User: What surface of DNA-directed RNA polymerase subunit Rpo11 does this nanobody cover?

Target: MQIVEVIMMKINIIENTKGKLKLEVDTDLAFLNLINDYLWRIKDVDIAAFTRKHPYIATPEIMVKSRNPKKSLLNAVKKIKLDVTSLKKQAERDLAE

Starting binder: QVQLVESGGGLAQAGGSLRLSCAASGRTISGAAVAWFRQPPGKEREFVAAGNPSGDITYYADSVKGRFTISRDNAKNTVYLQMNSLKPEDTAVYYCAAYEKGSSPYSPGSSYWGQGTQVTVSS

A model of the two together, with the target as the first chain:
């Protein structure tokens, strides 16, 4: 179980079976949509989806199907970090006088 | 440049059917995963359906499972959403997306969202 309580979103595992990982993530849908976009681009990911069961009050869920969904999710997050780092470097160059 | 164009929306009666199309231009979608999203009036965009690049693995939101079917025709560079047993709650602007494996969301030509197609289901 990977719950981080300090300044990060709360993550609960709903399902963790062979080839499928479903998480409840206490964050807004824009961030889940970002993670979902990156997951789809990971080579071994077959399905990435996010939903909210109750539009006003339910905690959003993200679901990953792949050969190794935990590794797939970690790879997606790693790619997000790399792209953000690249964006920072580009901004430093392009916004310098 | 890759562009996605949704079509096939319109007005339907409850219980009716519509078939949405998402035509891609500029690049083949044969290696891309595809998804449909919708935005109901005054609400956030929500997931509807998705399929892997080969089209043999699909996933549906619970609200549409059994009523909607995603499919693709790689020769026509087009993705479809067959919507049956339509309900007023299906009223939304429908968007398609394509995700090229190994690309970055910010890479040129990796994918674009379409303009959307309006679906209105009346009682």
């Amino acid at each position: 179980m990977q719950i981080v309580e300090v300044i990060m979103m709360k993550i609960n595992i709903i399902e963790n079976t062979k080839g499928k990982l479903k998480l409840e993530v206490d964050t807004d849908l824009a961030f889940l949509n970002l993670i979902n976009d990156y997951l789809w681009r990971i080579k071994d990911v077959d399905i990435a989806a996010f939903t909210r069961k109750h539009p006003y009050i339910a905690t959003p869920e993200i679901m990953v199907k792949s050969r190794n969904p935990k590794k797939s999710l970690l790879n997606a997050v790693k790619k997000i970090k790399l792209d953000v780092t690249s964006l920072k470097k580009q901004a430093e160059r392009d916004l310098a006088e | 440049q890759v562009q996605l164009v949704e079509s096939g929306g319109g007005l339907a009666q409850a219980g009716g059917s519509l078939r949405l199309s998402c035509a891609a231009s500029g690049r083949t979608i044969s290696g891309a995963a595809v998804a449909w999203f919708r935005q109901p009036p005054g609400k956030e965009r929500e997931f509807v359906a998705a399929g892997n690049p080969s089209g043999d693995i699909t996933y549906y939101a619970d609200s549409v499972k059994g009523r909607f079917t995603i499919s693709r025709d790689n020769a026509k560079n087009t993705v479809y959403l067959q919507m049956n047993s339509l309900k007023p709650e299906d009223t939304a602007v429908y968007y398609c997306a394509a995700y090229e494996k190994g690309s970055s969301p910010y890479s040129p030509g990796s994918s674009y969202w379409g303009q959307g197609t309006q679906v209105t289901v009346s009682s």

Advisor: It covers a helix and the neighbouring strands. CDR3 meets target D37, Y38, W40 and R41 on the helix, while CDR2 and the framework cover target D46, I47, A49, F50 and M63 on the strands. All structures and binding effects here are computed, not measured. Numbering runs sequentially along each chain, without an antibody scheme. Each variant makes substitutions in the template, the best binder so far.

User: Binder S103 and S104 hydrogen-bond to target R41 and D83, respectively. Is the S103Y/S104G variant predicted to bind more strongly?

Advisor: No, it appears to bind far more weakly. No reliable pose emerges. Lost hydrogen bonds or a looser loop might contribute, but the two substitutions cannot be separated.

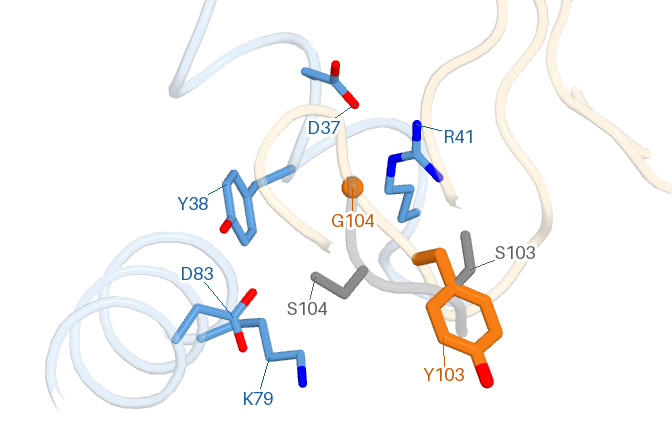
S103Y and S104G on the template's pose near target R41 and D83, with old side chains gray, new ones orange and target residues blue. These views use one predicted model apiece and draw its polar contacts as dashes; only those that persist from model to model count as bonds in the text.

User: Binder Y99 rests against target D37, W40 and R41. Should Y99L, with S104P at the serine bonding to target D83, be considered a downgrade?

Advisor: Yes, a large predicted downgrade, with no dependable placement. Leucine may fit the helix poorly, or proline may distort CDR3.

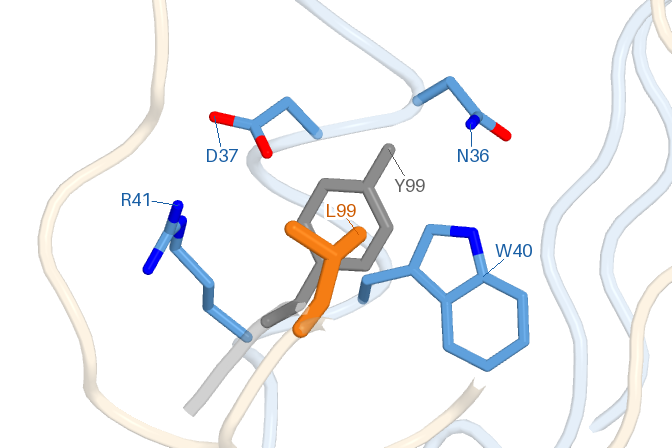
Y99L beside target D37, W40 and R41.

User: Binder A98 only grazes target R41, beside Y99 on the helix. Is binding lower or higher after A98N/Y99E?

Advisor: Much lower, by prediction. The new contacts are uncertain, though glutamate near target D37 could suffer charge repulsion.

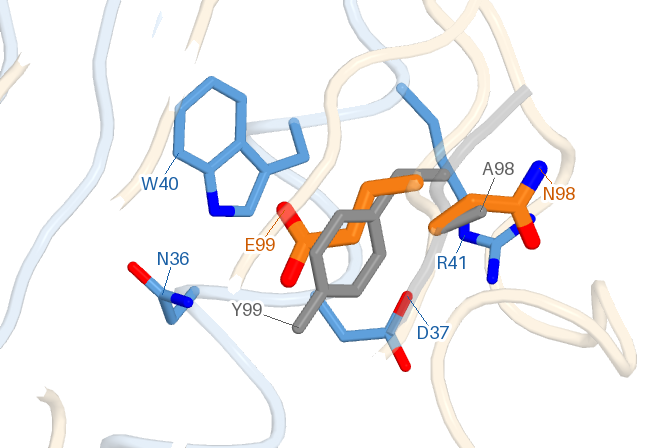
A98N and Y99E on the template's pose, with target D37, W40 and R41.

User: Binder Y59 contacts target I47, A49 and M63. Binder K101 lies against target W40 and R41 and hydrogen-bonds to the backbone of W40, I42 and V45. Would you expect Y59M/K101M to destabilise the complex?

Advisor: Yes, it is likely greatly destabilised. With both patches altered and no trustworthy pose, neither methionine can be singled out.

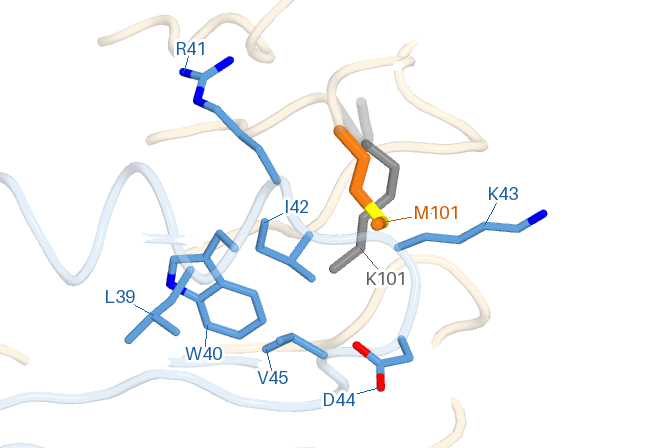
K101M on the template's pose, near target W40, I42 and V45.

User: Binder G102 shares a backbone hydrogen bond with target R41, which S103 also bonds to. Is G102S/S103N predicted to bind more strongly?

Advisor: No, it appears comparable, so the template stays. Binder S102 keeps the backbone bond, N103 touches target K43, and further backbone hydrogen bonds reach target K79 and R41. The bond at 102 apparently does not require glycine.

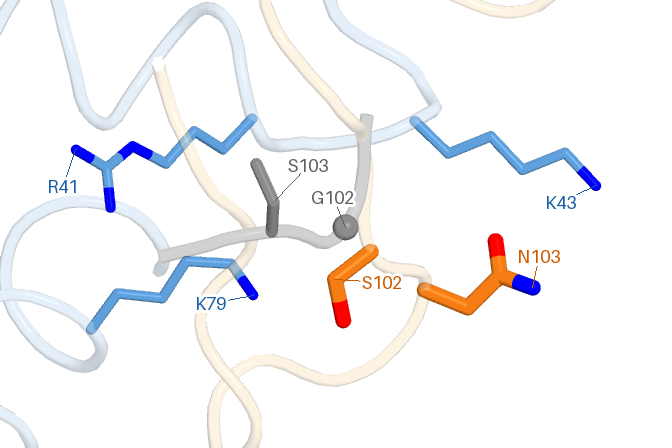
G102S and S103N with target R41, K43 and K79.

User: K101W/S110Y replaces the lysine bonded to the target backbone and a serine skimming target R41. Is that a downgrade?

Advisor: Yes, a severe one in the predictions, without a settled pose. Tryptophan may be too bulky for the helix end, though the tyrosine could also contribute.

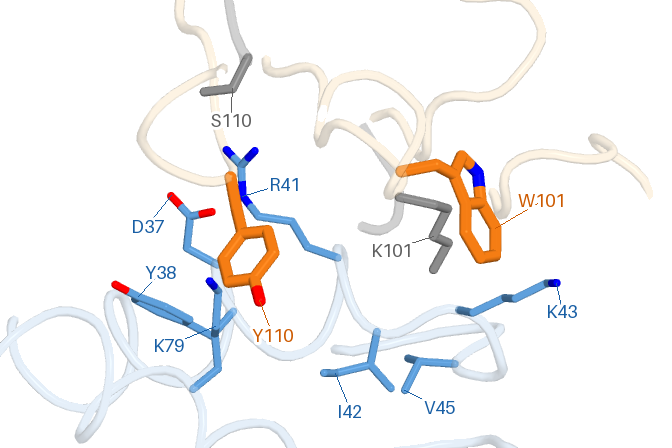
K101W and S110Y on the template's pose, near target R41, I42 and V45.

User: Binder P105 nestles against target D37, Y38 and R41. Is binding lower or higher when P105L accompanies S110Y?

Advisor: Neither; predicted binding is essentially the same. Binder L105 meets target N75 and K78, while binder Y106 and P108 reach target L82 and K79, perhaps compensating for the proline's contacts. Binder Y110 still only skims target R41, and its tolerance here casts suspicion on K101W in the previous variant.

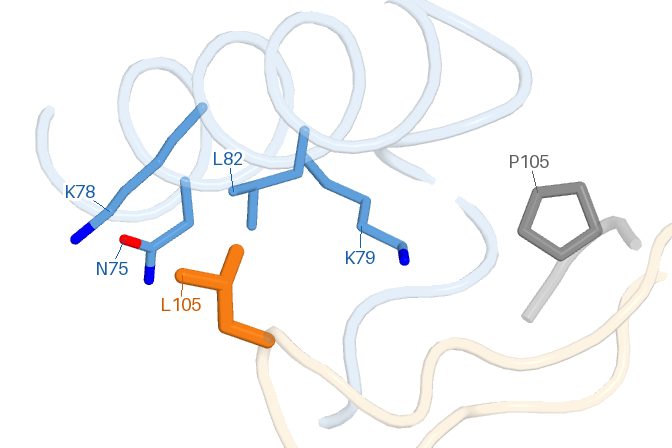
P105L near target N75 and K78, with the old binder laid onto the new pose.

User: Binder I57 leans on target D46 and I47, and Y99 on the helix. Would you expect I57W/Y99R to destabilise the complex?

Advisor: Yes, it is likely much less stable. No clear pose is found. Tryptophan might crowd the strand, or arginine might repel target R41.

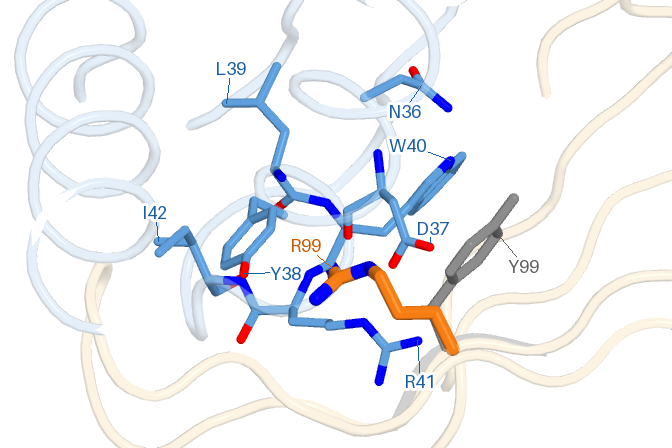
Y99R on the template's pose, beside target D37, W40 and R41.

User: Y59V/G102S changes the tyrosine over target I47, A49 and M63 and the glycine bonded to target R41. Is it predicted to bind more strongly?

Advisor: No, it appears to bind more weakly. Binder V59 keeps target I47 and A49 but misses M63, and binder S102 loses the backbone bond, although P108 gains contacts. Since G102S is tolerated alongside S103N, the short, branched valine is the likelier cause.

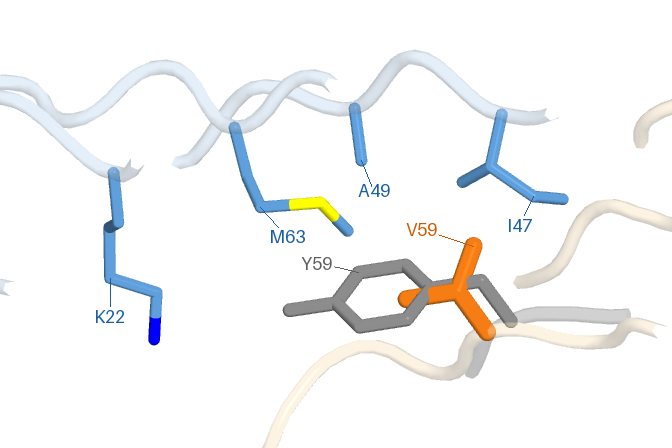
Y59V with target I47, A49 and M63.

User: Binder S111 hydrogen-bonds to target R41, and binder P105 sits on the same helix. Should P105S/S111A count as a downgrade?

Advisor: Yes, a large computed downgrade, and the pose is unresolved. Because the proline can give way to leucine, losing the S111 hydroxyl is a plausible cause, though it is not isolated.

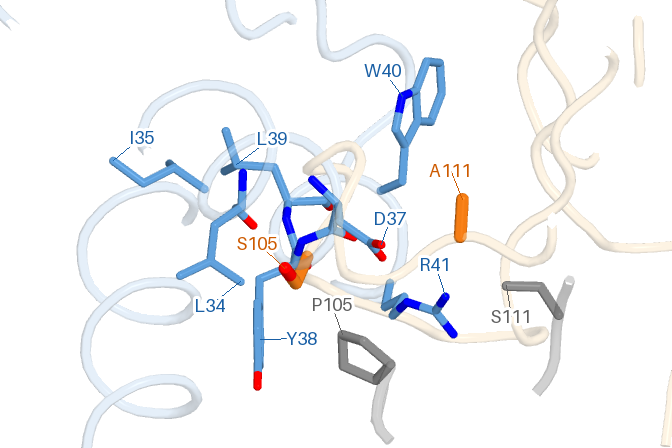
P105S and S111A on the template's pose, near target D37, Y38 and R41.

User: Y99S/S103G removes the ring on target D37, W40 and R41, plus a hydrogen bond to R41. Is binding lower or higher?

Advisor: Neither; it is modelled as about the same. Binder S99 has no stable contact, G103 brushes target W40, and the nanobody shifts. Binder T58 and Y59 gain hydrogen bonds to target K65 and K22, while some packing on target F50 and W40 disappears. Repositioning may compensate for the missing ring, but the template stays.

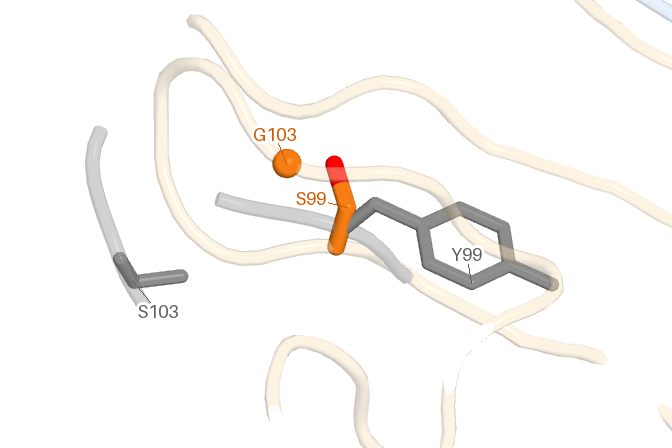
Y99S and S103G, with the old binder laid onto the new pose and no target residue close enough to draw.

User: Binder I57 contacts target D46 and I47, while E100 hardly reaches target R41. Would you expect I57K/E100Q to destabilise the complex?

Advisor: Yes, it is likely destabilised. Lysine could in principle pair with target D46, but there is no reliable pose to support that or explain the loss.

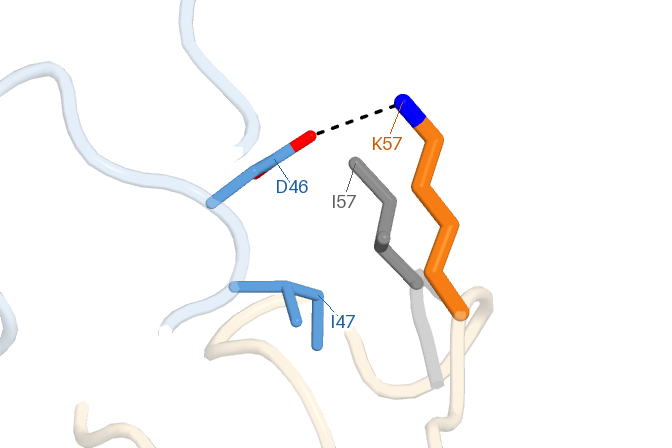
I57K beside target D46 and I47.

User: Is I57L/Y99K, changing that same strand contact and the tyrosine on the helix, predicted to bind more strongly?

Advisor: No, it appears far weaker, with no convincing placement. Leucine is a conservative change, so a positive charge near target R41 seems the likelier problem, echoing Y99R.

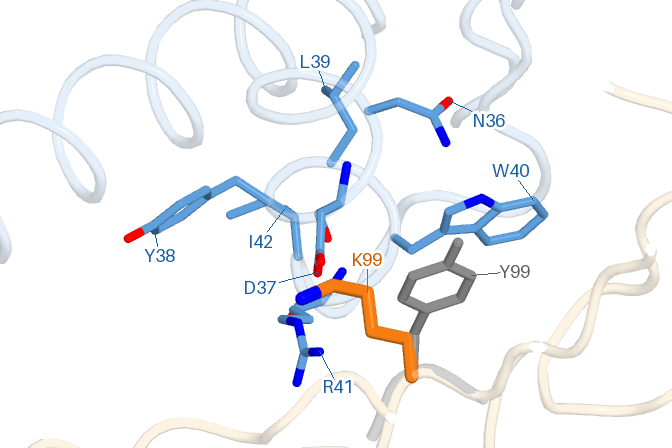
Y99K on the template's pose, with target D37, W40 and R41.

User: Binder P108 has no consistent target contact. Is P108I, with I57S at the position over target D46 and I47, a downgrade?

Advisor: No, a predicted upgrade, and it becomes the template. Binder S57 hydrogen-bonds to target D46 while still touching I47. Binder N52 also bonds to that aspartate, although binder D56 brings a like charge close. With I108 making no steady contact, a small polar partner for target D46 may explain the gain, but neither substitution is tested alone.

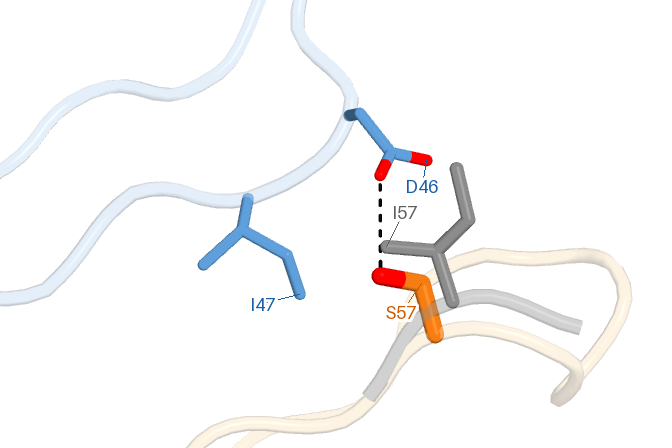
I57S beside target D46 and I47.

User: Binder T58 grazes target I47, and S104 bonds to target D83. Is binding lower or higher after T58M/S104W?

Advisor: Neither; it is predicted to match the new template. Binder M58 stays peripheral, while W104 spreads over target Y38, R41, I42 and K79. Binder Y99 loses target R41, and the S103 bond to it becomes a backbone one, so gains and losses may cancel.

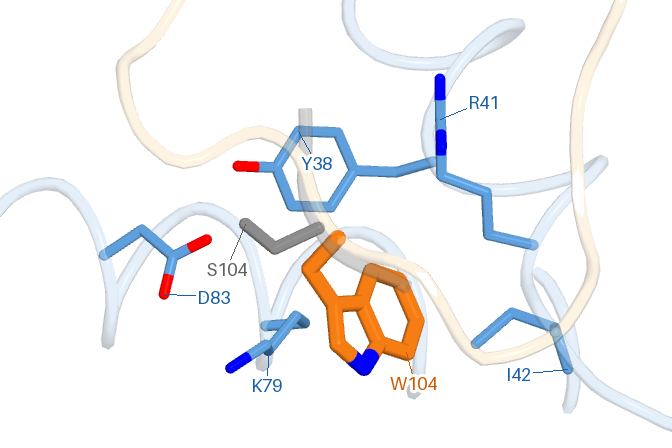
S104W among target Y38, R41, I42, K79 and D83.

User: Would you expect Y59E/P105M, replacing the tyrosine on the strands and the proline on the helix, to destabilise the complex?

Advisor: No, stability likely stays the same. Binder E59 keeps target I47 and M63 and forms a salt bridge with target K65, while binder M105 makes a backbone hydrogen bond with target N75. Losing the bridge between binder E44 and target R52 may offset these gains.

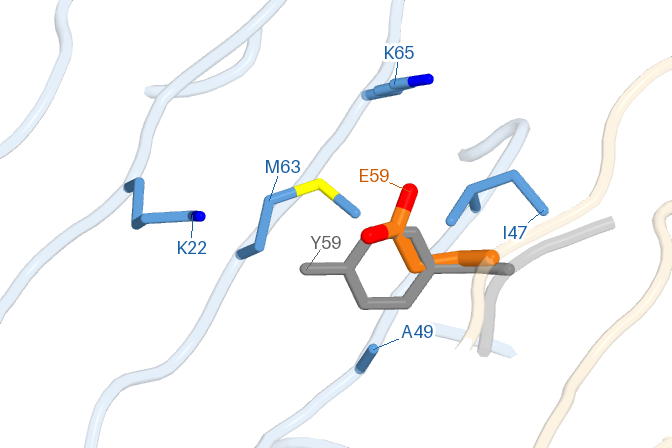
Y59E with target I47, M63 and K65.

User: Y59L/E100L changes that tyrosine again, plus the glutamate at the edge of target R41. Is it predicted to bind more strongly?

Advisor: No, it appears comparable. Binder L59 covers target I47 and A49, and L100 remains marginal. The pose moves, trading framework contacts with target F50, L29 and R52 for CDR3 contacts with target K43 and Y38. Leucine misses target M63 too, so that loss alone probably does not explain the valine result.

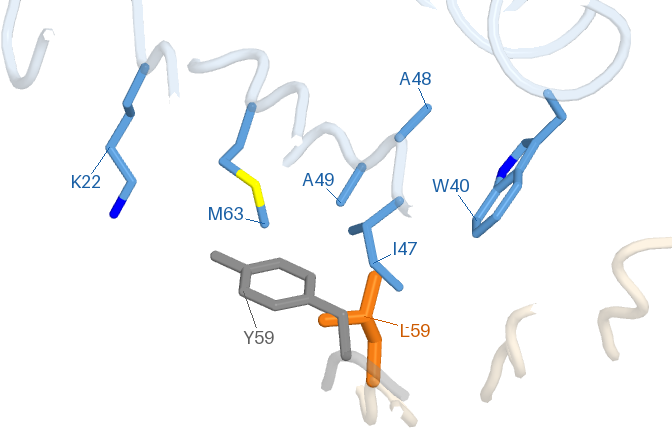
Y59L near target I47, A49 and M63.

User: Should Y59I/Y99M, replacing the tyrosines on both strands and helix, be considered a downgrade?

Advisor: Yes, a steep predicted downgrade. Binder I59 retains the tyrosine's partners, and M99 keeps target W40 and R41 but loses D37. Framework contacts with target F50, L29 and R52 vanish, yet they also vanish in the previous variant, so the contacts do not fully explain the drop.

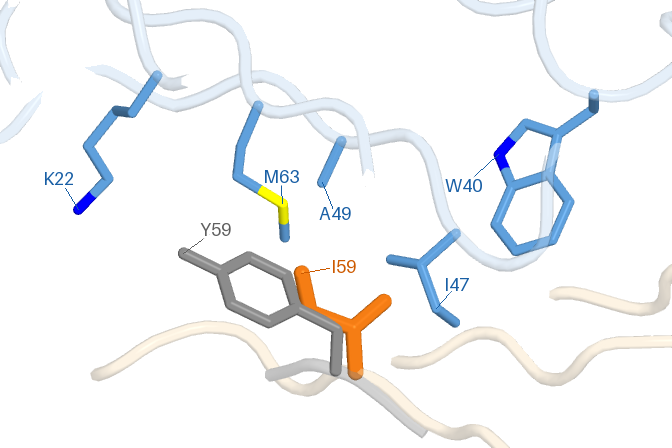
Y59I near target I47, A49 and M63.

User: Binder K101 bonds to the backbone of target W40, I42 and V45, and binder P105 touches target D37, Y38 and R41. Is binding lower or higher after K101G/P105D?

Advisor: Higher, by prediction, and both substitutions are kept. Binder G101 only brushes the helix end, but the pose shifts, D105 forms a salt bridge with target K71, and I108 settles against target Y38, R41 and K79. Binder D56 no longer sits close to target D46, though the bridge to target R52 is lost. Glycine may let the loop rearrange while aspartate anchors it; their contributions cannot be separated.

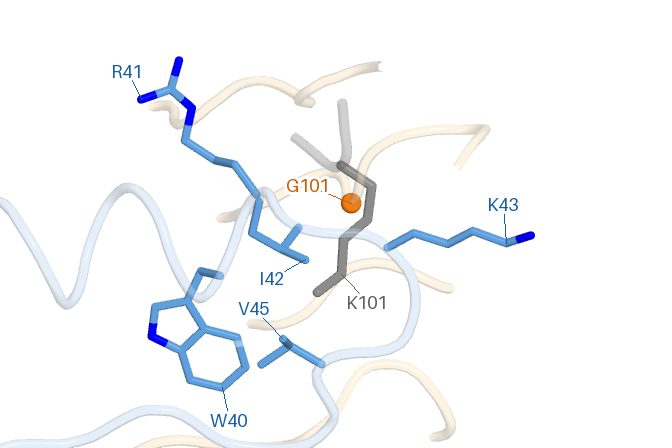
K101G beside target W40, R41, I42 and V45.

User: Which design is best overall?

Advisor: The one carrying I57S, K101G, P105D and P108I: QVQLVESGGGLAQAGGSLRLSCAASGRTISGAAVAWFRQPPGKEREFVAAGNPSGDSTYYADSVKGRFTISRDNAKNTVYLQMNSLKPEDTAVYYCAAYEGGSSDYSIGSSYWGQGTQVTVSS

It is predicted to bind far better than the starting binder, with moderate confidence in the modelled interface.

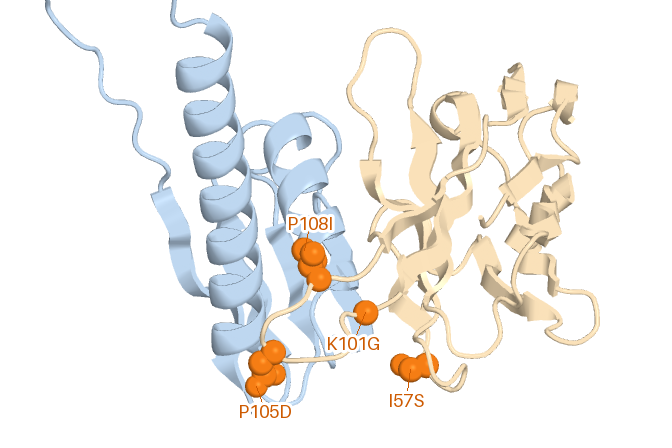
The final complex, with the target pale blue, the binder pale orange and side chains that differ from the start as orange spheres.

User: What does this target want from a binder?

Advisor: On the strands, the predictions favor aromatic cover: binder Y59, F47 and F37 span target I47, A49, F50 and M63. Beside target D46 they favor small polar residues, binder N52 and S57, although only N52 keeps its hydrogen bond in the final model.

On the helix, binder A33, A50 and Y99 surround target W40, binder G102 and G109 bond to the backbone of target R41, and the hydroxyl-bearing S111 bonds to target D37. The favored CDR3 combines glycine at 101, an acid at 105 facing target K71, and a hydrophobic side chain at 108 against target Y38, R41 and K79.

Because substitutions come in pairs, the cautions are tentative. The predictions favor keeping binder Y99, where charged or aliphatic replacements accompany large losses and only serine, in a shifted pose, breaks even. They also argue against tryptophan or methionine at 101, beta-branched residues at 59, and removing the hydroxyl at 111.